Shaping a Minibinder Against a Pyrroline-5-Carboxylate Reductase Domain

The surface covered by the binder combined a helical patch of leucine, phenylalanine and tryptophan with neighboring loops and turns that offered polar side chains and exposed backbone. It belonged to a Rikenellaceae protein containing a pyrroline-5-carboxylate reductase catalytic N-terminal domain. All structures and binding effects described here were computed, and only experiments could confirm them.

Target sequence: MEIAIVGLGNLGGALARAFARVGYRVFAGVRDEKETDRAALENYHKNISIHMMEEVGAMSDTIFFCVTPPAITEVCDRVGSLENKLIVDTMNCIHSHPEGYADTFEALSAIYPQCHVVKAFNTTGYENILHPNFGGVPIDTFMAGDDEHAKHRVHRMAKDIGFSECYDFGGANTVHLLEELARIWVNLALFQGNGRNIAFKILKRCPY

Starting binder, 76 residues: SREALERAVAFALRVLRTILEANGASEEEIQRILAEMEKRLREKFGDKGLTEDEFKEEMIKVVFDWLEENGYDPVN

A model of the two together, with the target as the first chain:
């Protein structure tokens, strides 16, 4: 399994490490190899390789966008045109938005109309993406998007890196609910002072 | 009130500290940044007649502007 990741901040770095550790080949797209965080490079798995952003679109059928909302147009200009790709939108518009779009999902869908966009991995801090297990209990993650085959692929990826489940919220019209879930995490973790070591899990009663 | 201002400043600085710690900032760097943010918040809001909740809401916008300008994200 191969993936490309654009943006190697905390979340992109955590996703790269999580996937590499379970056997994925990871192509990390950066703006400038000299400006890449050296500490993150020292923690790289052998399955991770660094490339310029202009290169990574051709290297995998799956591309994660892990940049800031205001940067999305510039980043997409560098990545170039894409066709028949799975695009994973991991970003949140809690404070800032892409210029001319309501959110990053809308922006990516408009910029890449020949691709399938799935919003995912946006609802907890990067620490919990890297280590999705709390004392032996695997946590959940969530997704939204219009293409069922694309969502099936994202679901498999979430399970591969150790999530208990990746719940489907529905189509593009449910993306705002994932943004609100991320806002709930921020409120509980930061504003209410519980700290970043919190995460969501859906508890189901046995129907018996 | 003055008490509402003080509680909101403390709240905003605690939120900022949590994010700086998650990003590996040194204690020396954290203290410098918090002192600069405290000064900015007091200068901007010190003569405003807001409730505690109104102060908190407005001060978080300032903190989040700072995070964005410096390459941080509230979730990550």
């Amino acid at each position: 399994m191969e993936i490309a990741i654009v943006g190697l901040g905390n979340l992109g770095g955590a996703l790269a490490r999580a996937f590499a550790r379970v056997g994925y080949r990871v192509f990390a797209g950066v703006r400038d190899e000299k400006e890449t965080d050296r500490a993150a490079l020292e923690n790289y798995h052998k399955n991770i390789s660094i490339h310029m952003m202009e290169e990574v679109g051709a290297m995998s059928d799956t591309i994660f966008f892990c940049v800031t909302p205001p940067a999305i147009t510039e980043v997409c200009d560098r990545v170039g045109s894409l066709e028949n790709k799975l695009i994973v939108d991991t970003m949140n518009c809690i404070h800032s938005h892409p210029e001319g779009y309501a959110d990053t999902f809308e922006a990516l869908s408009a910029i890449y109309p020949q691709c399938h966009v799935v919003k995912a991995f946006n609802t907890t801090g990067y620490e919990n993406i890297l280590h999705p297990n709390f004392g032996g209990v695997p946590i959940d993650t969530f997704m939204a998007g219009d293409d069922e085959h694309a969502k099936h692929r994202v679901h498999r990826m979430a399970k591969d890196i150790g999530f208990s489940e990746c719940y489907d919220f529905g189509g593009a019209n449910t993306v705002h609910l994932l943004e609100e879930l991320a806002r709930i995490w921020v409120n509980l973790a930061l504003f209410q002072g519980n700290g970043r070591n919190i995460a969501f899990k859906i508890l189901k009663r046995c129907p018996y | 009130s003055r008490e509402a201002l003080e509680r909101a400043v403390a709240f905003a600085l605690r939120v900022l500290r949590t994010i700086l710690e998650a990003n590996g900032a040194s204690e020396e760097e954290i203290q410098r940044i918090l002192a600069e943010m405290e000064k900015r918040l007091r200068e901007k809001f010190g003569d405003k007649g807001l409730t505690e909740d109104e102060f908190k809401e407005e001060m978080i916008k300032v903190v989040f502007d700072w995070l964005e300008e410096n390459g941080y994200d509230p979730v990550n």

In the starting model, the binder's first helix laid Phe11, Val15, Thr18 and Ile19 across the target's Leu190 and Phe191. Its third helix reached Phe191 and His95, while its C-terminal tail met the target's Asn10, Tyr126, Trp185 and Arg196. Each mutant was compared with the parent, meaning the best design up to that point. Mutations always refer to the binder.

The combination of F11I and F64H sharply reduced predicted binding. Both phenylalanines had rested against the target's Phe191, and Phe64 also against His95. The mutant had no reliable bound pose, perhaps because a smaller aliphatic group and a polar imidazole covered this aromatic patch poorly.

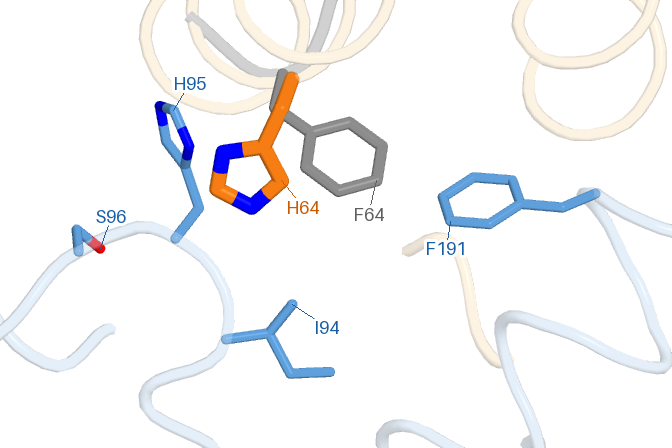
F64H, overlaid on the parent's pose near target His95 and Phe191, with the old side chain gray, the new one orange and target residues blue. In every panel, a dashed line is a polar contact in that particular model; some don't hold up in repeat predictions, and the text doesn't count them.

With F11W and V75I, computed binding went up. Trp11 preserved the packing on target Phe191 and added a hydrogen bond to its backbone, something an indole NH can do and a phenyl ring cannot. Ile75 kept valine's contacts with target Trp185 and Arg196, and its extra carbon extended the packing to Thr124 and Val186. Either gain may have offset the loss of backbone hydrogen bonds involving binder Arg14 and Asp65. This mutant became the parent.

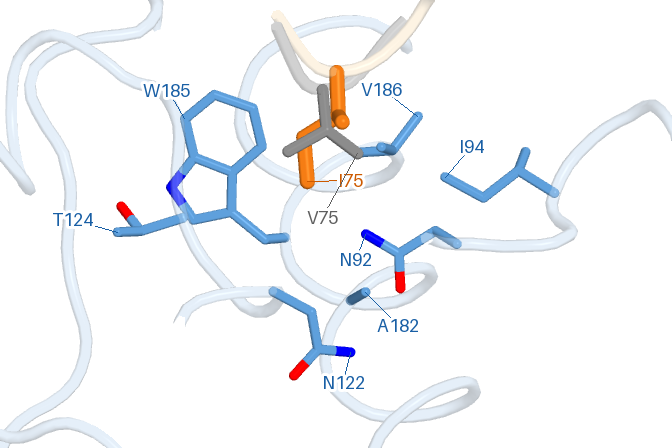
V75I beside target Thr124, Trp185 and Val186.

A mutant carrying F64T, E68Q and N76M was expected to be a much weaker binder. Phe64 had packed against target Ile94, His95 and Phe191, whereas Glu68 only grazed the surface. Asn76 had hydrogen-bonded to target Asn10 and the Tyr126 backbone. No dependable pose remained, and losing either the ring or the terminal amide could have been responsible.

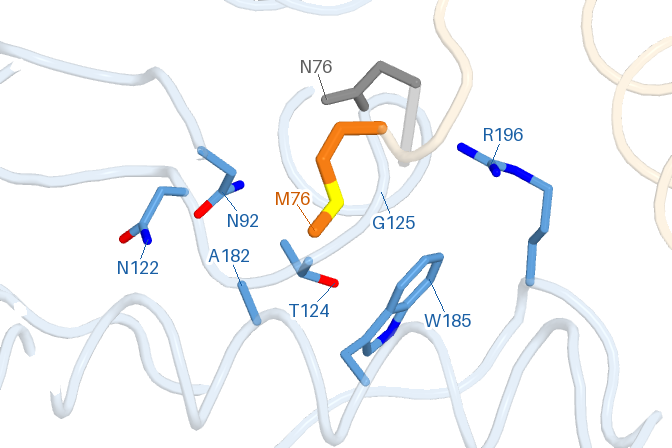
N76M near target Thr124, Trp185 and Arg196.

Predicted binding fell steeply with W11L, T18I and F64H. Thr18 had lain against target Leu190 and Arg196, but the complex became too uncertain to show how isoleucine fitted there. The two large rings bordering target Phe191 had again been replaced together, a plausible cause of the decline.

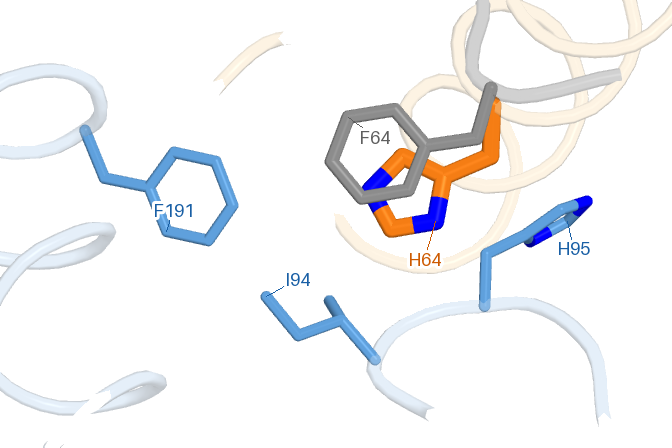
F64H, overlaid on the parent's pose beside target Ile94, His95 and Phe191.

N76G alone lowered computed binding. Glycine retained the backbone hydrogen bond to target Asn10 but gave up asparagine's packing on Leu11 and Tyr126 and its bond to the Tyr126 backbone. New contacts, including a hydrogen bond from binder Glu68 to target Ser96, apparently did not compensate in this parent.

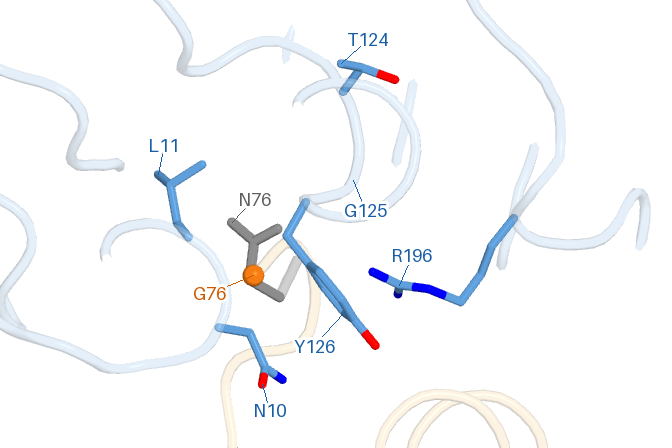
N76G near target Asn10, Leu11 and Tyr126.

When F64T, E68L and I75K were combined, predicted binding was greatly reduced, and no convincing pose emerged. Besides removing the Phe64 ring and the Glu68 carboxylate, this mutant put a charge where Ile75 had nestled against target Trp185 and Val186. Burying lysine among nonpolar groups is generally costly and may have contributed.

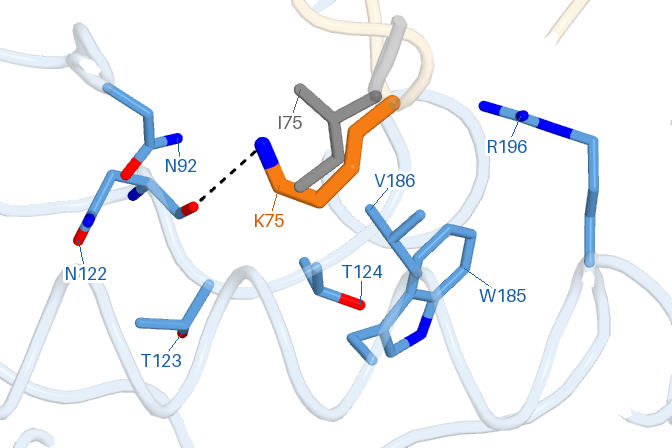
I75K near target Trp185, Val186 and Arg196.

Computed binding dropped far below the parent's with W11M, K61L and D65Y. Methionine could not reproduce the Trp11 side-chain hydrogen bond to the target's Phe191 backbone. The other mutations removed the Asp65 carboxylate, which had bonded to target His95, and Lys61, which only brushed it. Without a trustworthy pose, these effects could not be separated.

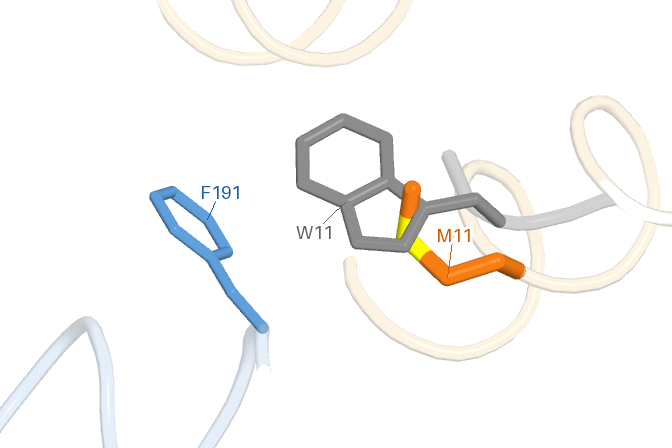
W11M beside target Phe191.

The A22M and E68T mutant was expected to be a weaker binder. Met22 still packed on target Arg196, but the backbone hydrogen bond that Ala22 had made to Tyr126 disappeared, as did the contact between binder Thr18 and Arg196. Thr68, like the glutamate before it, hardly reached the target. The longer side chain at position 22 may have disturbed a close approach of the helix.

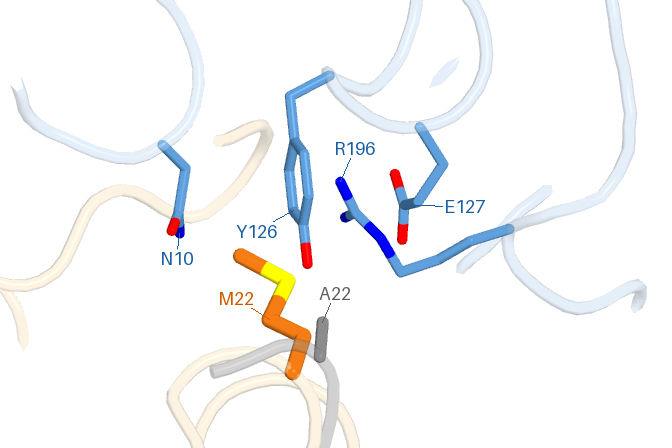
A22M near target Tyr126 and Arg196.

Together, A22Q, K61R and I75L caused a large fall in predicted binding. Glutamine added bulk beside target Tyr126 and Arg196, arginine preserved a peripheral charge, and leucine moved the branch point of the side chain facing target Trp185. The pose was too uncertain to reveal which change mattered.

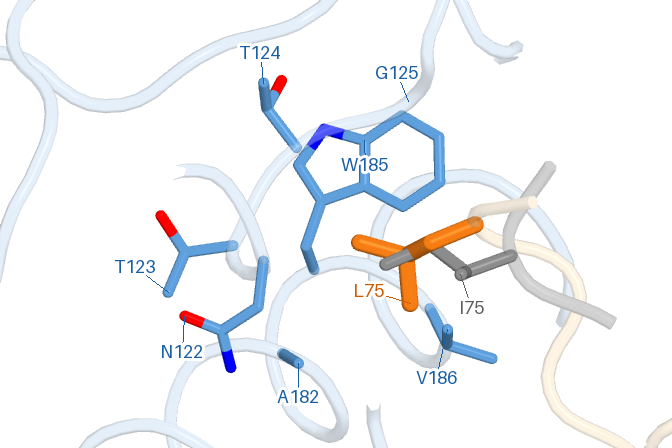
I75L near target Thr124, Trp185 and Val186.

For K61R, D65P and I75R, computed binding went down sharply. The binder shifted, and neither Arg61 nor Pro65 held a steady contact. Arg75 hydrogen-bonded to the backbone of target Cys66 and Val67 instead of packing on Trp185, while binder Asn76 lost its hydrogen bonds. Proline's tendency to disrupt helices and arginine's need for polar partners could both have promoted the shift.

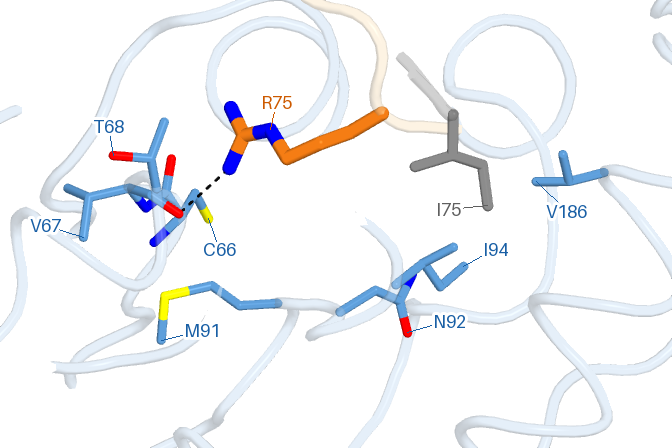
I75R near target Cys66, Val67 and Ile94.

Pairing W66Y with D73E reduced predicted binding. Neither original residue had consistently touched the target, nor did Tyr66. The longer Glu73 reached target Gly9 and Asn10 and bonded to the Asn10 backbone, but binder Asn76 lost its bond to target Tyr126, and Ile75 traded Thr124 for Ile94. The cost may have come from this rearrangement or from altered packing within the binder.

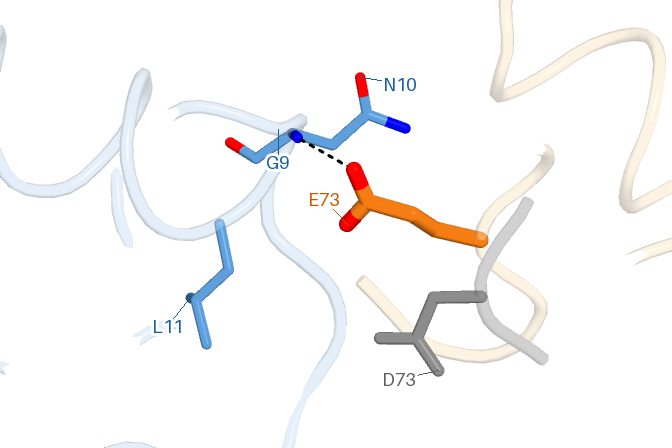
D73E beside target Gly9, Asn10 and Leu11.

V15I, E68W and N76H also gave a design expected to bind more weakly. Ile15 stayed on target Leu190 and Phe191, and His76 kept asparagine's hydrogen bonds while packing on Gly125 in place of Tyr126. Trp68 settled against target Pro70, His95 and Ser96, as binder Phe64 lost touch with His95. The contacts offered no clear explanation.

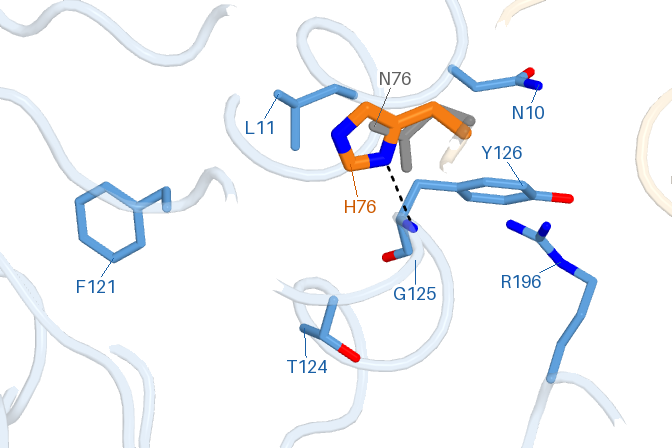
N76H near target Asn10, Gly125 and Tyr126.

Predicted binding was improved by N23D, D73E and P74I. Asp23 maintained the hydrogen bond to target Asn10, and Glu73 only skimmed the region around Gly9. Whereas Pro74 had made glancing contacts, Ile74 packed against target Ile94, a natural hydrophobic partner. Binder Glu68 also gained a bond to target Ser96, and Ile75 reached Ala182. No single mutation could be credited, and all three passed into the new parent.

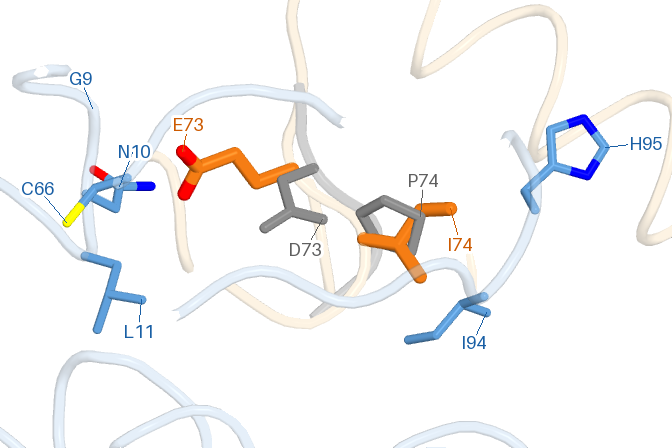
P74I and D73E near target Gly9, Asn10, Leu11 and Ile94.

Introduced into this parent, N76G raised computed binding. Gly76 abandoned asparagine's contacts with target Asn10, Leu11 and Tyr126 and formed a backbone hydrogen bond to Arg196. Binder Glu73 now packed on target Gly9 and Asn10 and bonded to the backbone there. Trimming the terminal residue probably let glutamate occupy this site, which the shorter Asp73 had not done when N76G was tested earlier. The mutant became the parent.

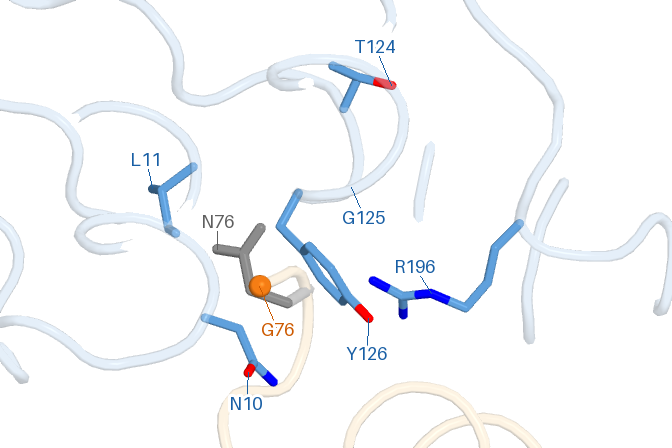
N76G near target Asn10, Tyr126 and Arg196.

With I19R and E73L, the design was expected to be a far weaker binder. Ile19 had packed on target Leu190, whereas Arg19 brought a positive charge close to target Arg196. Leu73 touched target Leu11 and Thr68 but lacked the carboxylate that had bonded to the Asn10 and Leu11 backbone. Repulsion and lost hydrogen bonds were both likely penalties.

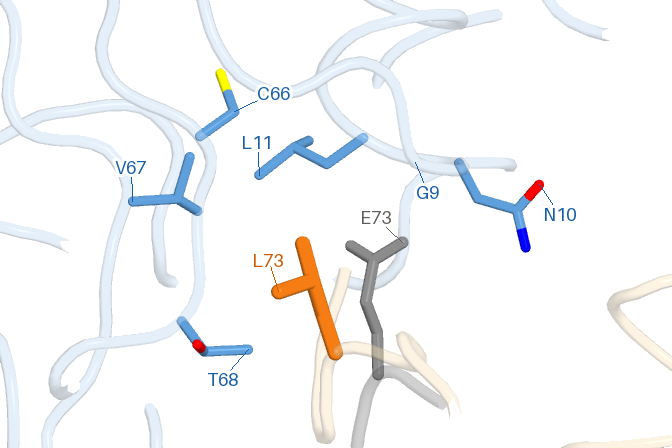
E73L near target Asn10, Leu11 and Thr68.

Combining A22V, D65E and E73Q greatly reduced predicted binding. Val22 and Glu65 kept their predecessors' contacts and added packing on target Tyr126 and His95, respectively. Gln73, however, left the Gly9 to Leu11 segment for the backbone of target Cys66 and Val67. Backbone NH groups at the start of a helix often favor an anion, which could explain why a neutral amide was a poor substitute, although its effect was not isolated.

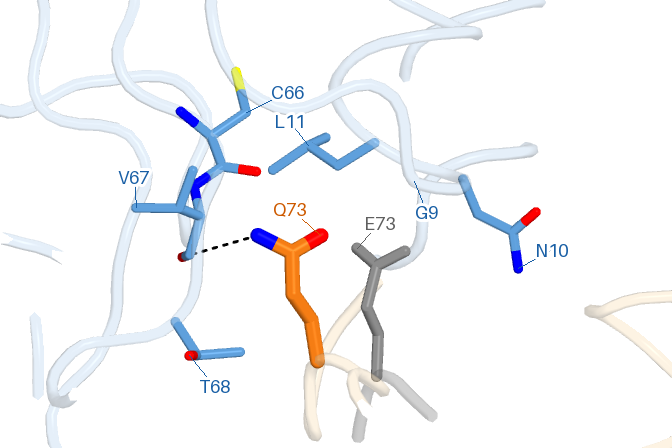
E73Q near target Asn10, Leu11, Cys66 and Val67.

The best design overall carried F11W, N23D, D73E, P74I, V75I and N76G. It had a confidently modelled interface and was expected to be a much stronger binder than the starting sequence.

Final binder: SREALERAVAWALRVLRTILEADGASEEEIQRILAEMEKRLREKFGDKGLTEDEFKEEMIKVVFDWLEENGYEIIG

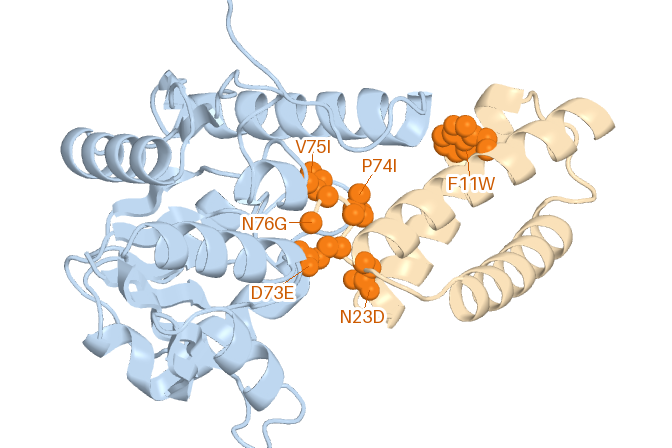
The final complex, with the target pale blue, the binder pale orange and side chains that differ from the start shown as orange spheres.

The predictions favored a binder that covered target Leu190 and Phe191 with aromatic rings at positions 11 and 64, supported by Val15, Thr18, Ile19 and Ile60. A small alanine suited position 22, with Asp23, Asp65 and Glu68 supplying hydrogen bonds to target Asn10, His95 and Ser96. In the tail, the preferred arrangement placed Glu73 against the target's Asn10 and Leu11 backbone and isoleucines at 74 and 75 against Ile94, Trp185 and Val186. Glycine at 76 was favored only in the parent that already had Asp23, Glu73 and Ile74. The changes to avoid, all inferred from combined mutations, were loss of either aromatic ring, added bulk at 22, positive charge at 19 or 75, and a neutral replacement for Glu73.